# Side-chain replacements in a nanobody against glutaredoxin

Target, glutaredoxin: MKIEIYGIDEPNYRCAGCEQVKKICEESGHKYKFNRIIVMKDGVPTKDDDILHELKQRIEVGILKLPYIFIDNNYVTFSEFKDLIDY

Starting nanobody (VHH): EVQLVESGGGLVQAGGSLRLSCAASGSIFSNSIMGWYRQAPGKQRVVVASISSSGSPYYSNSVKGRFTISRDNAKNTVYLQMNSLKPEDTAVYYCWLFQSIDNPYWGQGTQVTVSS

Co-folded model of the target and the binder:
């Protein structure tokens, strides 16, 4: 099972949903790749344009709502994610 | 939607102090980051200081030790205490707020002038 997450992983700019998905992967023993769309640079949240472009190639993004989760290259909702990892 | 209103700018002699305030109104998220940029004549806007919703501050090297940023989450207000002011601190100071992956919100700016 290949799990990829697009979101925010910054101590001073929290994404609660991103933290939940990471916690579930870690507690269930599943490996994952976390792609950081926003990073803190000099105290300012900064978009990573390369990561954002990569995401837009994989899914139509109208309003960017984080996190985005992919299992085996397929976009899944948080509910579907929990079902697929049997959590 | 967010609106930002700065206050507290003015004219001060070198070595003096000013306190800037910025009140945010509208839909303010619990993870928002607030801060201050400044723009000197003929220069680009540069970060001065920022503060997370948990109160973790950042300072640029040019103001570290002289300026203090603080935040009142109940009032959605950020403050910049500016001590030991120098002529090079002369600029328009802009409050900003970042809370989503959208663009930041900006205030209209307040002039700070430090005479030698």
């Amino acid at each position: 099972m290949k799990i990829e997450i697009y979101g925010i992983d910054e101590p001073n700019y929290r994404c609660a949903g991103c933290e939940q998905v990471k916690k579930i992967c870690e507690e269930s023993g599943h490996k994952y790749k976390f792609n950081r769309i926003i990073v803190m640079k000099d105290g300012v949240p900064t978009k990573d344009d390369d990561i954002l472009h990569e995401l837009k190639q994989r899914i139509e993004v109208g309003i960017l709502k984080l996190p985005y989760i992919f299992i085996d290259n397929n976009y899944v909702t948080f509910s579907e994610f929990k079902d697929l990892i049997d959590y | 939607e967010v609106q930002l209103v700065e206050s507290g700018g003015g004219l001060v002699q070198a070595g003096g102090s000013l306190r800037l305030s910025c009140a945010a109104s509208g839909s303010i998220f619990s993870n928002s980051i607030m801060g201050w940029y400044r723009q000197a004549p003929g220069k680009q806007r540069v970060v001065v200081a920022s503060i997370s919703s948990s109160g973790s501050p950042y300072y640029s090297n040019s103001v570290k030790g002289r300026f203090t940023i603080s935040r009142d989450n109940a009032k959605n207000t950020v403050y910049l205490q500016m001590n030991s002011l120098k002529p090079e601190d002369t600029a328009v100071y802009y409050c900003w707020l970042f809370q989503s992956i959208d663009n930041p919100y900006w205030g209209q700016g307040t002039q700070v002038t430090v005479s030698s």

Residues are numbered sequentially along each chain, not by an antibody scheme. All structures and binding outcomes here come from prediction, with nothing measured.

The site combines strand residues of the target (Ile38, Met40, Val44, Pro45) with loop residues (Asn12 to Arg14, Asp42, Gly43, Leu64, Leu66). The nanobody meets it with all three complementarity-determining regions (CDRs) and part of its framework. Each variant is built on, and compared with, the best design so far, called the working design.

## 1. p.Ser56Tyr

With p.Ser56Tyr in CDR2, the nanobody is predicted to bind more weakly. Serine only grazes target Asn12, and the tyrosine variant has no reliably modelled complex. A bulky ring may not fit beside this loop, so serine stays.

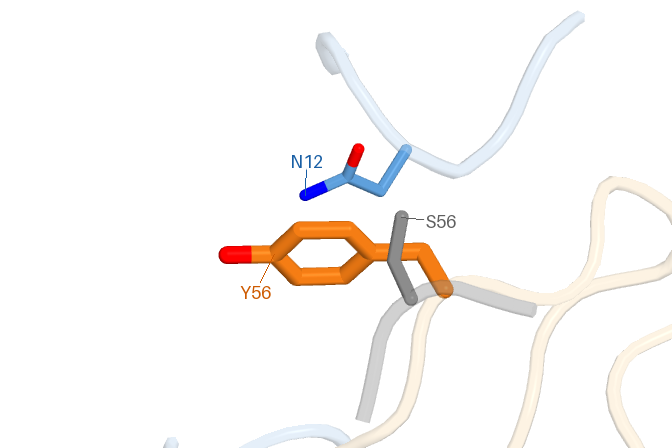
The p.Ser56Tyr replacement beside target Asn12, with the old side chain gray, the new one orange and target residues blue. Only one of the repeated predictions is pictured each time, with dashes for its possible hydrogen bonds; the discussion ignores those that don't recur across predictions.

## 2. p.Ser52Arg + p.Tyr58Asn

The CDR2 pair p.Ser52Arg + p.Tyr58Asn scores far below the working design. Ser52 lies against target Asn12, while Tyr58 covers target Asp42 and Gly43. The variant cannot be placed with confidence and is dropped. Crowding by arginine or loss of the ring could each be responsible.

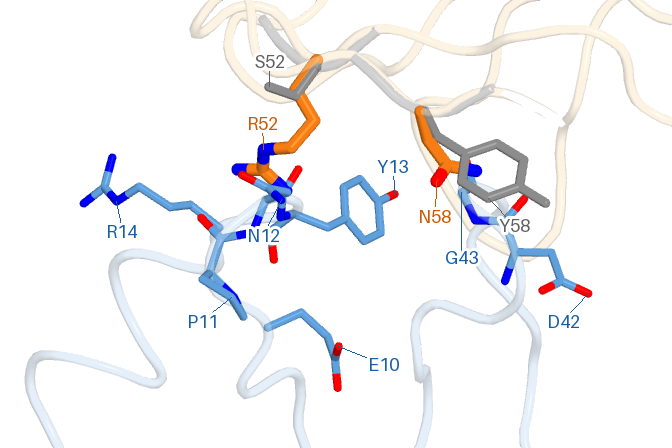
The pair p.Ser52Arg + p.Tyr58Asn, overlaid on the earlier pose, near target Glu10 to Arg14, Asp42 and Gly43.

## 3. p.Ser50His

Also in CDR2, p.Ser50His is expected to give a much weaker binder. Serine hydrogen-bonds to the backbone of target Gly43, whereas histidine leaves the binding position uncertain. So close an approach to the backbone probably allows no room for a ring. Serine is retained.

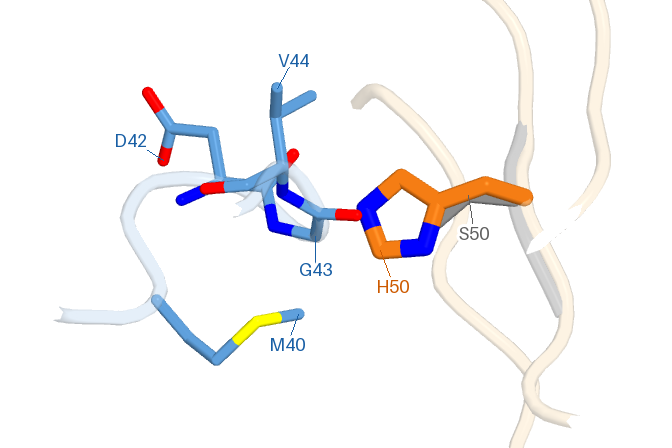
The p.Ser50His variant on the earlier pose, with target Met40, Asp42, Gly43 and Val44.

## 4. p.Tyr58Ala + p.Phe98Leu

Combining p.Tyr58Ala + p.Phe98Leu, in CDR2 and CDR3 respectively, gives far weaker predicted binding. Two rings disappear: Tyr58 from target Asp42 and Gly43, and Phe98 from target Tyr13 and Pro45. No dependable complex emerges, perhaps because less surface is buried. The two effects cannot be separated, and neither replacement is kept.

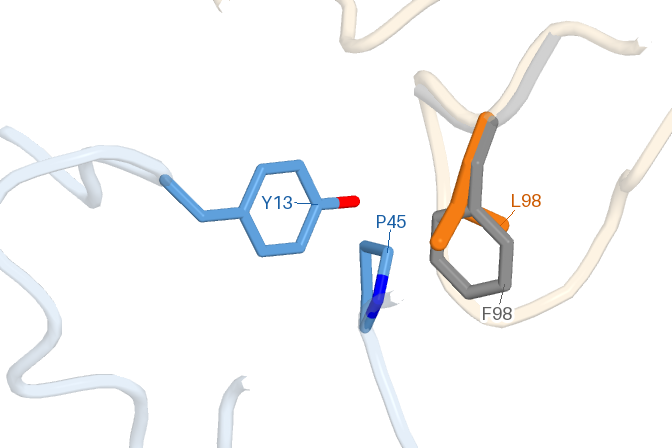
The p.Phe98Leu replacement, overlaid on the earlier pose, beside target Tyr13 and Pro45.

## 5. p.Ile101Gln

In CDR3, p.Ile101Gln is predicted to bind more tightly and becomes the working design. Glutamine rests against target Ile38, Leu64 and Leu66, just as isoleucine does. Binder Phe98 shifts from target Tyr13 to Val44, which binder Tyr37 stops touching. These contacts do not explain the gain, though glutamine can pack through its methylene groups while offering a polar tip.

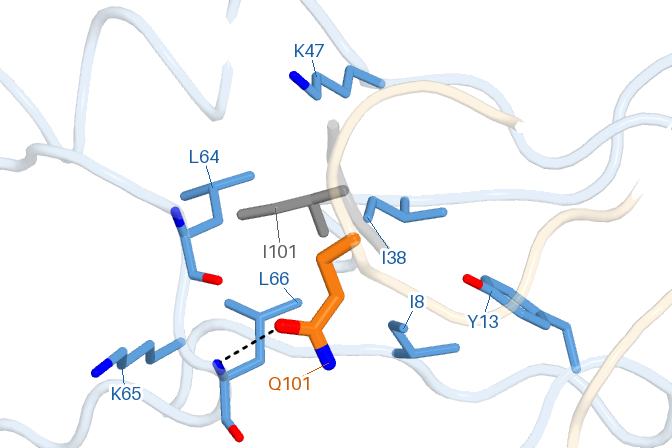
The p.Ile101Gln replacement among target residues including Tyr13, Ile38, Leu64 and Leu66.

## 6. p.Ser50Thr + p.Phe98Ile

The variant p.Ser50Thr + p.Phe98Ile, spanning CDR2 and CDR3, is expected to be a stronger binder, and both replacements carry forward. Threonine preserves the hydrogen bond to target Gly43 and, with its extra methyl group, also packs there. Ile98 contacts target Tyr13 and Pro45, where phenylalanine had Val44 and Pro45.

Elsewhere, binder Trp96 gains contact with target Pro45, binder Asp102 reaches target Lys47, and the Gln101 backbone hydrogen-bonds to target Tyr13. The fit seems snugger overall, but neither replacement can take sole credit.

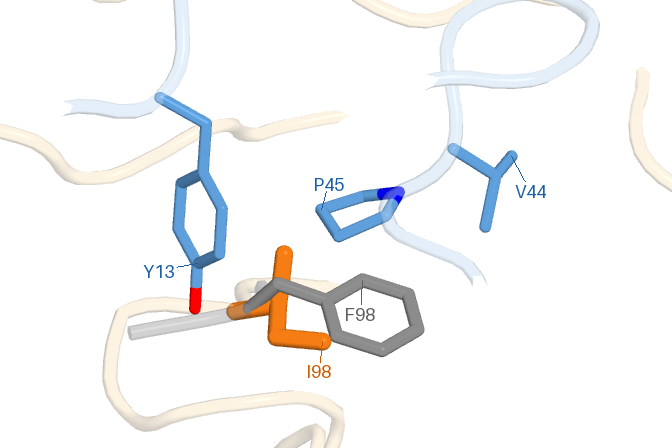
The p.Phe98Ile replacement with target Tyr13, Val44 and Pro45.

## 7. p.Trp96Leu

The CDR3 replacement p.Trp96Leu scores far below the working design and is discarded. Tryptophan spans target Val44 and Pro45; with leucine, no convincing arrangement is found. Both are hydrophobic, which suggests that this patch needs the breadth of the indole ring.

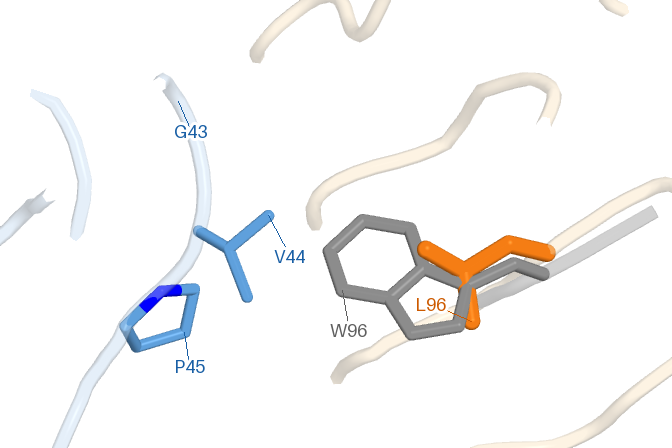
The p.Trp96Leu replacement near target Gly43, Val44 and Pro45.

## 8. p.Tyr58Arg + p.Gln101Leu

With p.Tyr58Arg + p.Gln101Leu, in CDR2 and CDR3, the nanobody is predicted to bind much more weakly. Tyr58 covers target Asp42 and Gly43. In the working design, Gln101 supplements its packing and its bond to target Tyr13 with a hydrogen bond to the backbone of target Leu64.

Arginine could in principle pair with target Asp42, but the modelled complex is too uncertain to show this. Losing the ring, the amide or both may be the cause, and the pair is set aside.

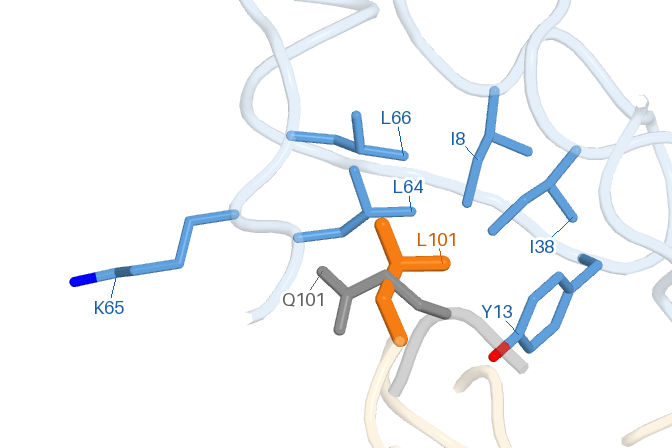
The p.Gln101Leu replacement on the earlier pose, with target residues including Tyr13, Ile38, Leu64 and Leu66.

## 9. p.Ile33Tyr

In CDR1, p.Ile33Tyr is expected to make a far weaker binder. Isoleucine nestles among target Tyr13, Met40 and Pro45, while tyrosine yields no trustworthy complex. The longer, polar-tipped ring probably overfills this largely hydrophobic space, so Ile33 remains.

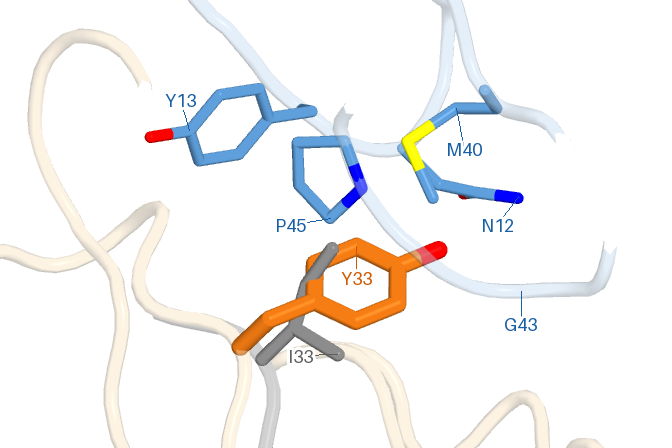
The p.Ile33Tyr replacement with target Asn12, Tyr13, Met40, Gly43 and Pro45.

## 10. p.Ser52Pro

The CDR2 variant p.Ser52Pro scores about level with the working design. Proline sits against target Asn12 as serine does, suggesting that a compact residue suffices and the hydroxyl is dispensable. With no clear gain, serine stays.

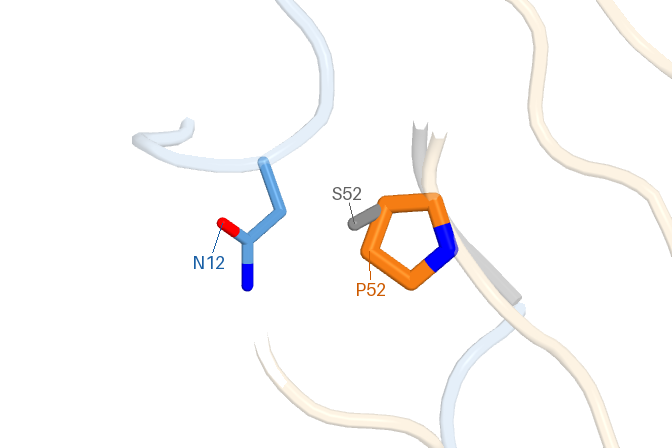
The p.Ser52Pro replacement next to target Asn12.

## 11. p.Gln101Leu

On its own, p.Gln101Leu in CDR3 is predicted to bind far more weakly and is not kept. Leucine retains target Ile38 but trades Leu64 and Leu66 for Pro45 and Lys47, and both of glutamine's hydrogen bonds vanish. Binder Trp96, Ile98 and Asp102 lose contact with target Pro45, Tyr13 and Lys47 respectively, although binder Ser56 gains a hydrogen bond to target Asn12.

The amide's bond to the target backbone plausibly helps position CDR3. This replacement alone could account for the result of variant 8.

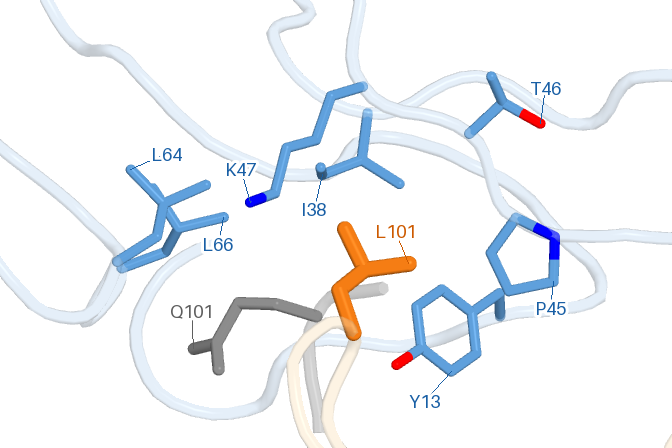
The p.Gln101Leu replacement with target residues including Ile38, Pro45, Lys47, Leu64 and Leu66.

## 12. p.Ser54Lys

Introducing p.Ser54Lys into CDR2 leaves predicted binding essentially unchanged, so it is not adopted. Serine just brushes target Asn12, whereas lysine hydrogen-bonds to the backbone of target Pro11. The cost of restraining a flexible side chain and displacing its water may cancel the benefit.

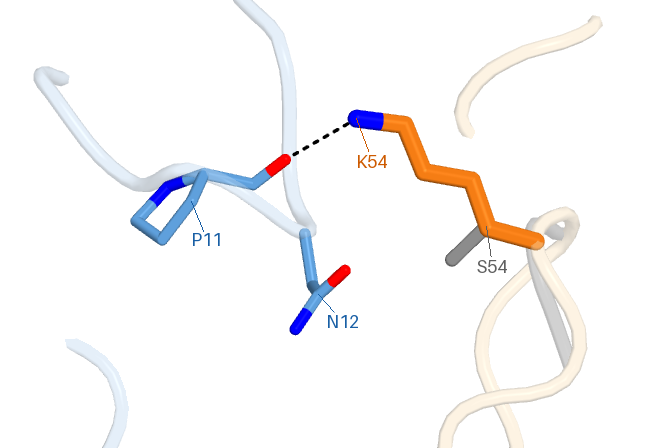
The p.Ser54Lys replacement beside target Pro11 and Asn12.

## 13. p.Ile98Leu

The CDR3 variant p.Ile98Leu is expected to be a much weaker binder, and isoleucine stays. Ile98 contacts target Tyr13 and Pro45, but its isomer gives no reliable complex. Since phenylalanine is also accommodated here, leucine's particular shape seems a likelier problem than its size.

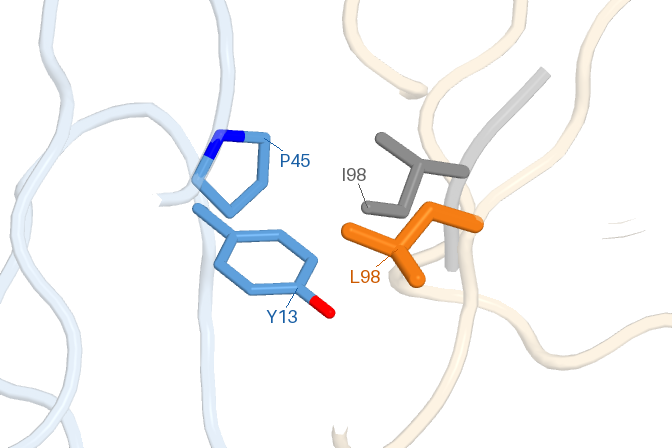
The p.Ile98Leu replacement with target Tyr13 and Pro45.

## 14. p.Ser52Asn

In CDR2, p.Ser52Asn scores below the working design and is dropped. Asparagine turns simple packing against target Asn12 into a hydrogen bond, but binder Thr50 no longer packs against target Gly43. Unlike compact serine or proline, the projecting amide may nudge CDR2 out of place.

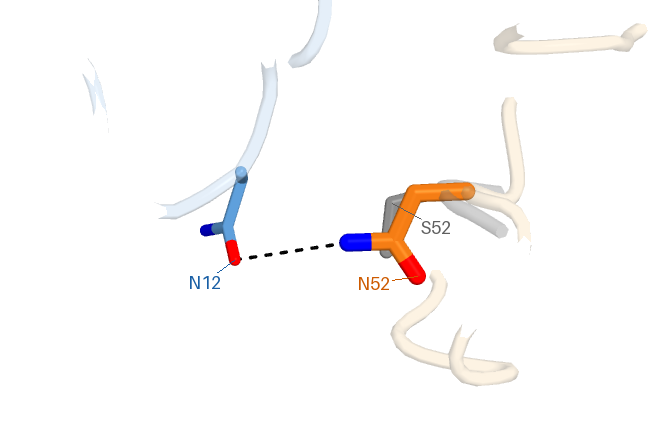
The p.Ser52Asn replacement next to target Asn12.

## 15. p.Asn31Pro

Predicted binding is far weaker with p.Asn31Pro in CDR1. Asparagine hydrogen-bonds to the backbone of target Arg14, and the proline variant has no well-defined placement. Proline cannot donate a hydrogen bond and may also distort the loop, so Asn31 is retained.

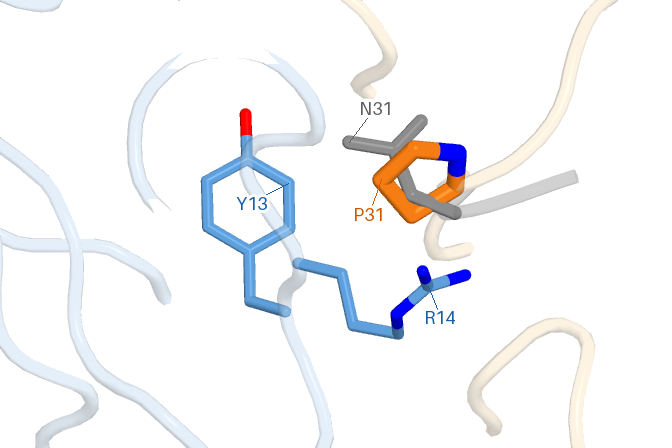
The p.Asn31Pro replacement near target Tyr13 and Arg14.

## 16. p.Asp102Thr

With p.Asp102Thr in CDR3, the nanobody is predicted to bind more tightly, and the replacement is kept. Aspartate packs against target Lys47 and forms a salt bridge with it; threonine instead leans on target Ile38 and Thr46. Binder Ile98 loses contact with target Tyr13. Close packing against the strands may be worth more than a charge pair that must compete with water.

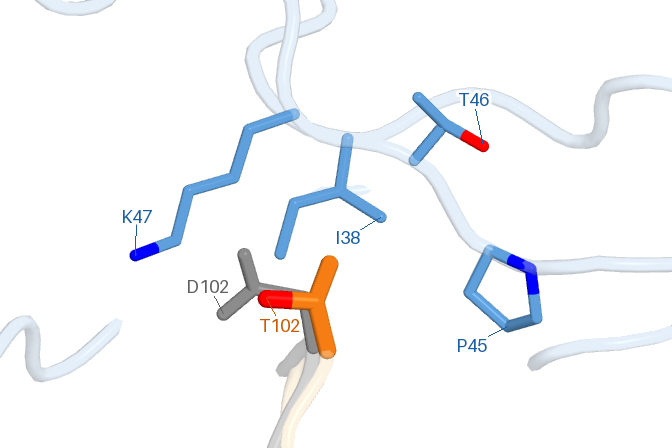
The p.Asp102Thr replacement with target Ile38, Pro45, Thr46 and Lys47.

## The final design

The best design carries p.Ser50Thr + p.Phe98Ile + p.Ile101Gln + p.Asp102Thr. It is expected to be a much stronger binder than the starting nanobody, although confidence in its modelled interface is moderate.

Final sequence: EVQLVESGGGLVQAGGSLRLSCAASGSIFSNSIMGWYRQAPGKQRVVVATISSSGSPYYSNSVKGRFTISRDNAKNTVYLQMNSLKPEDTAVYYCWLIQSQTNPYWGQGTQVTVSS

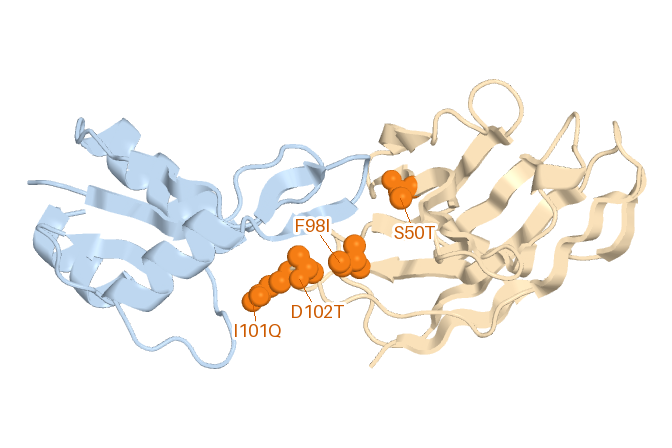
The whole final complex, with the target pale blue, the binder pale orange and the side chains that differ from the start as orange spheres.

## What this target wants

The predictions favor closely fitted hydrophobic side chains around target Pro45: binder Ile33, the broad ring of Trp96, and Ile98. Near target Ile38, they favor glutamine at binder position 101, which both packs and bonds to the target Leu64 backbone, and threonine over aspartate at 102.

Further backbone hydrogen bonds run from binder Asn31 to target Arg14 and from binder Thr50 to target Gly43. Thr50 and Ile98 improve the prediction as a pair, with their individual shares unknown. Binder Tyr58 is prudent to keep over target Asp42 and Gly43, though it is never replaced alone. Beside target Asn12, small residues suit binder positions 52 and 56, while 54 tolerates lysine.

The predictions argue against rings at binder positions 33, 50 and 56, leucine at 96, 98 and 101, proline at 31 and asparagine at 52. An added hydrogen bond or a salt bridge appears to matter less here than the fit of the surrounding side chains.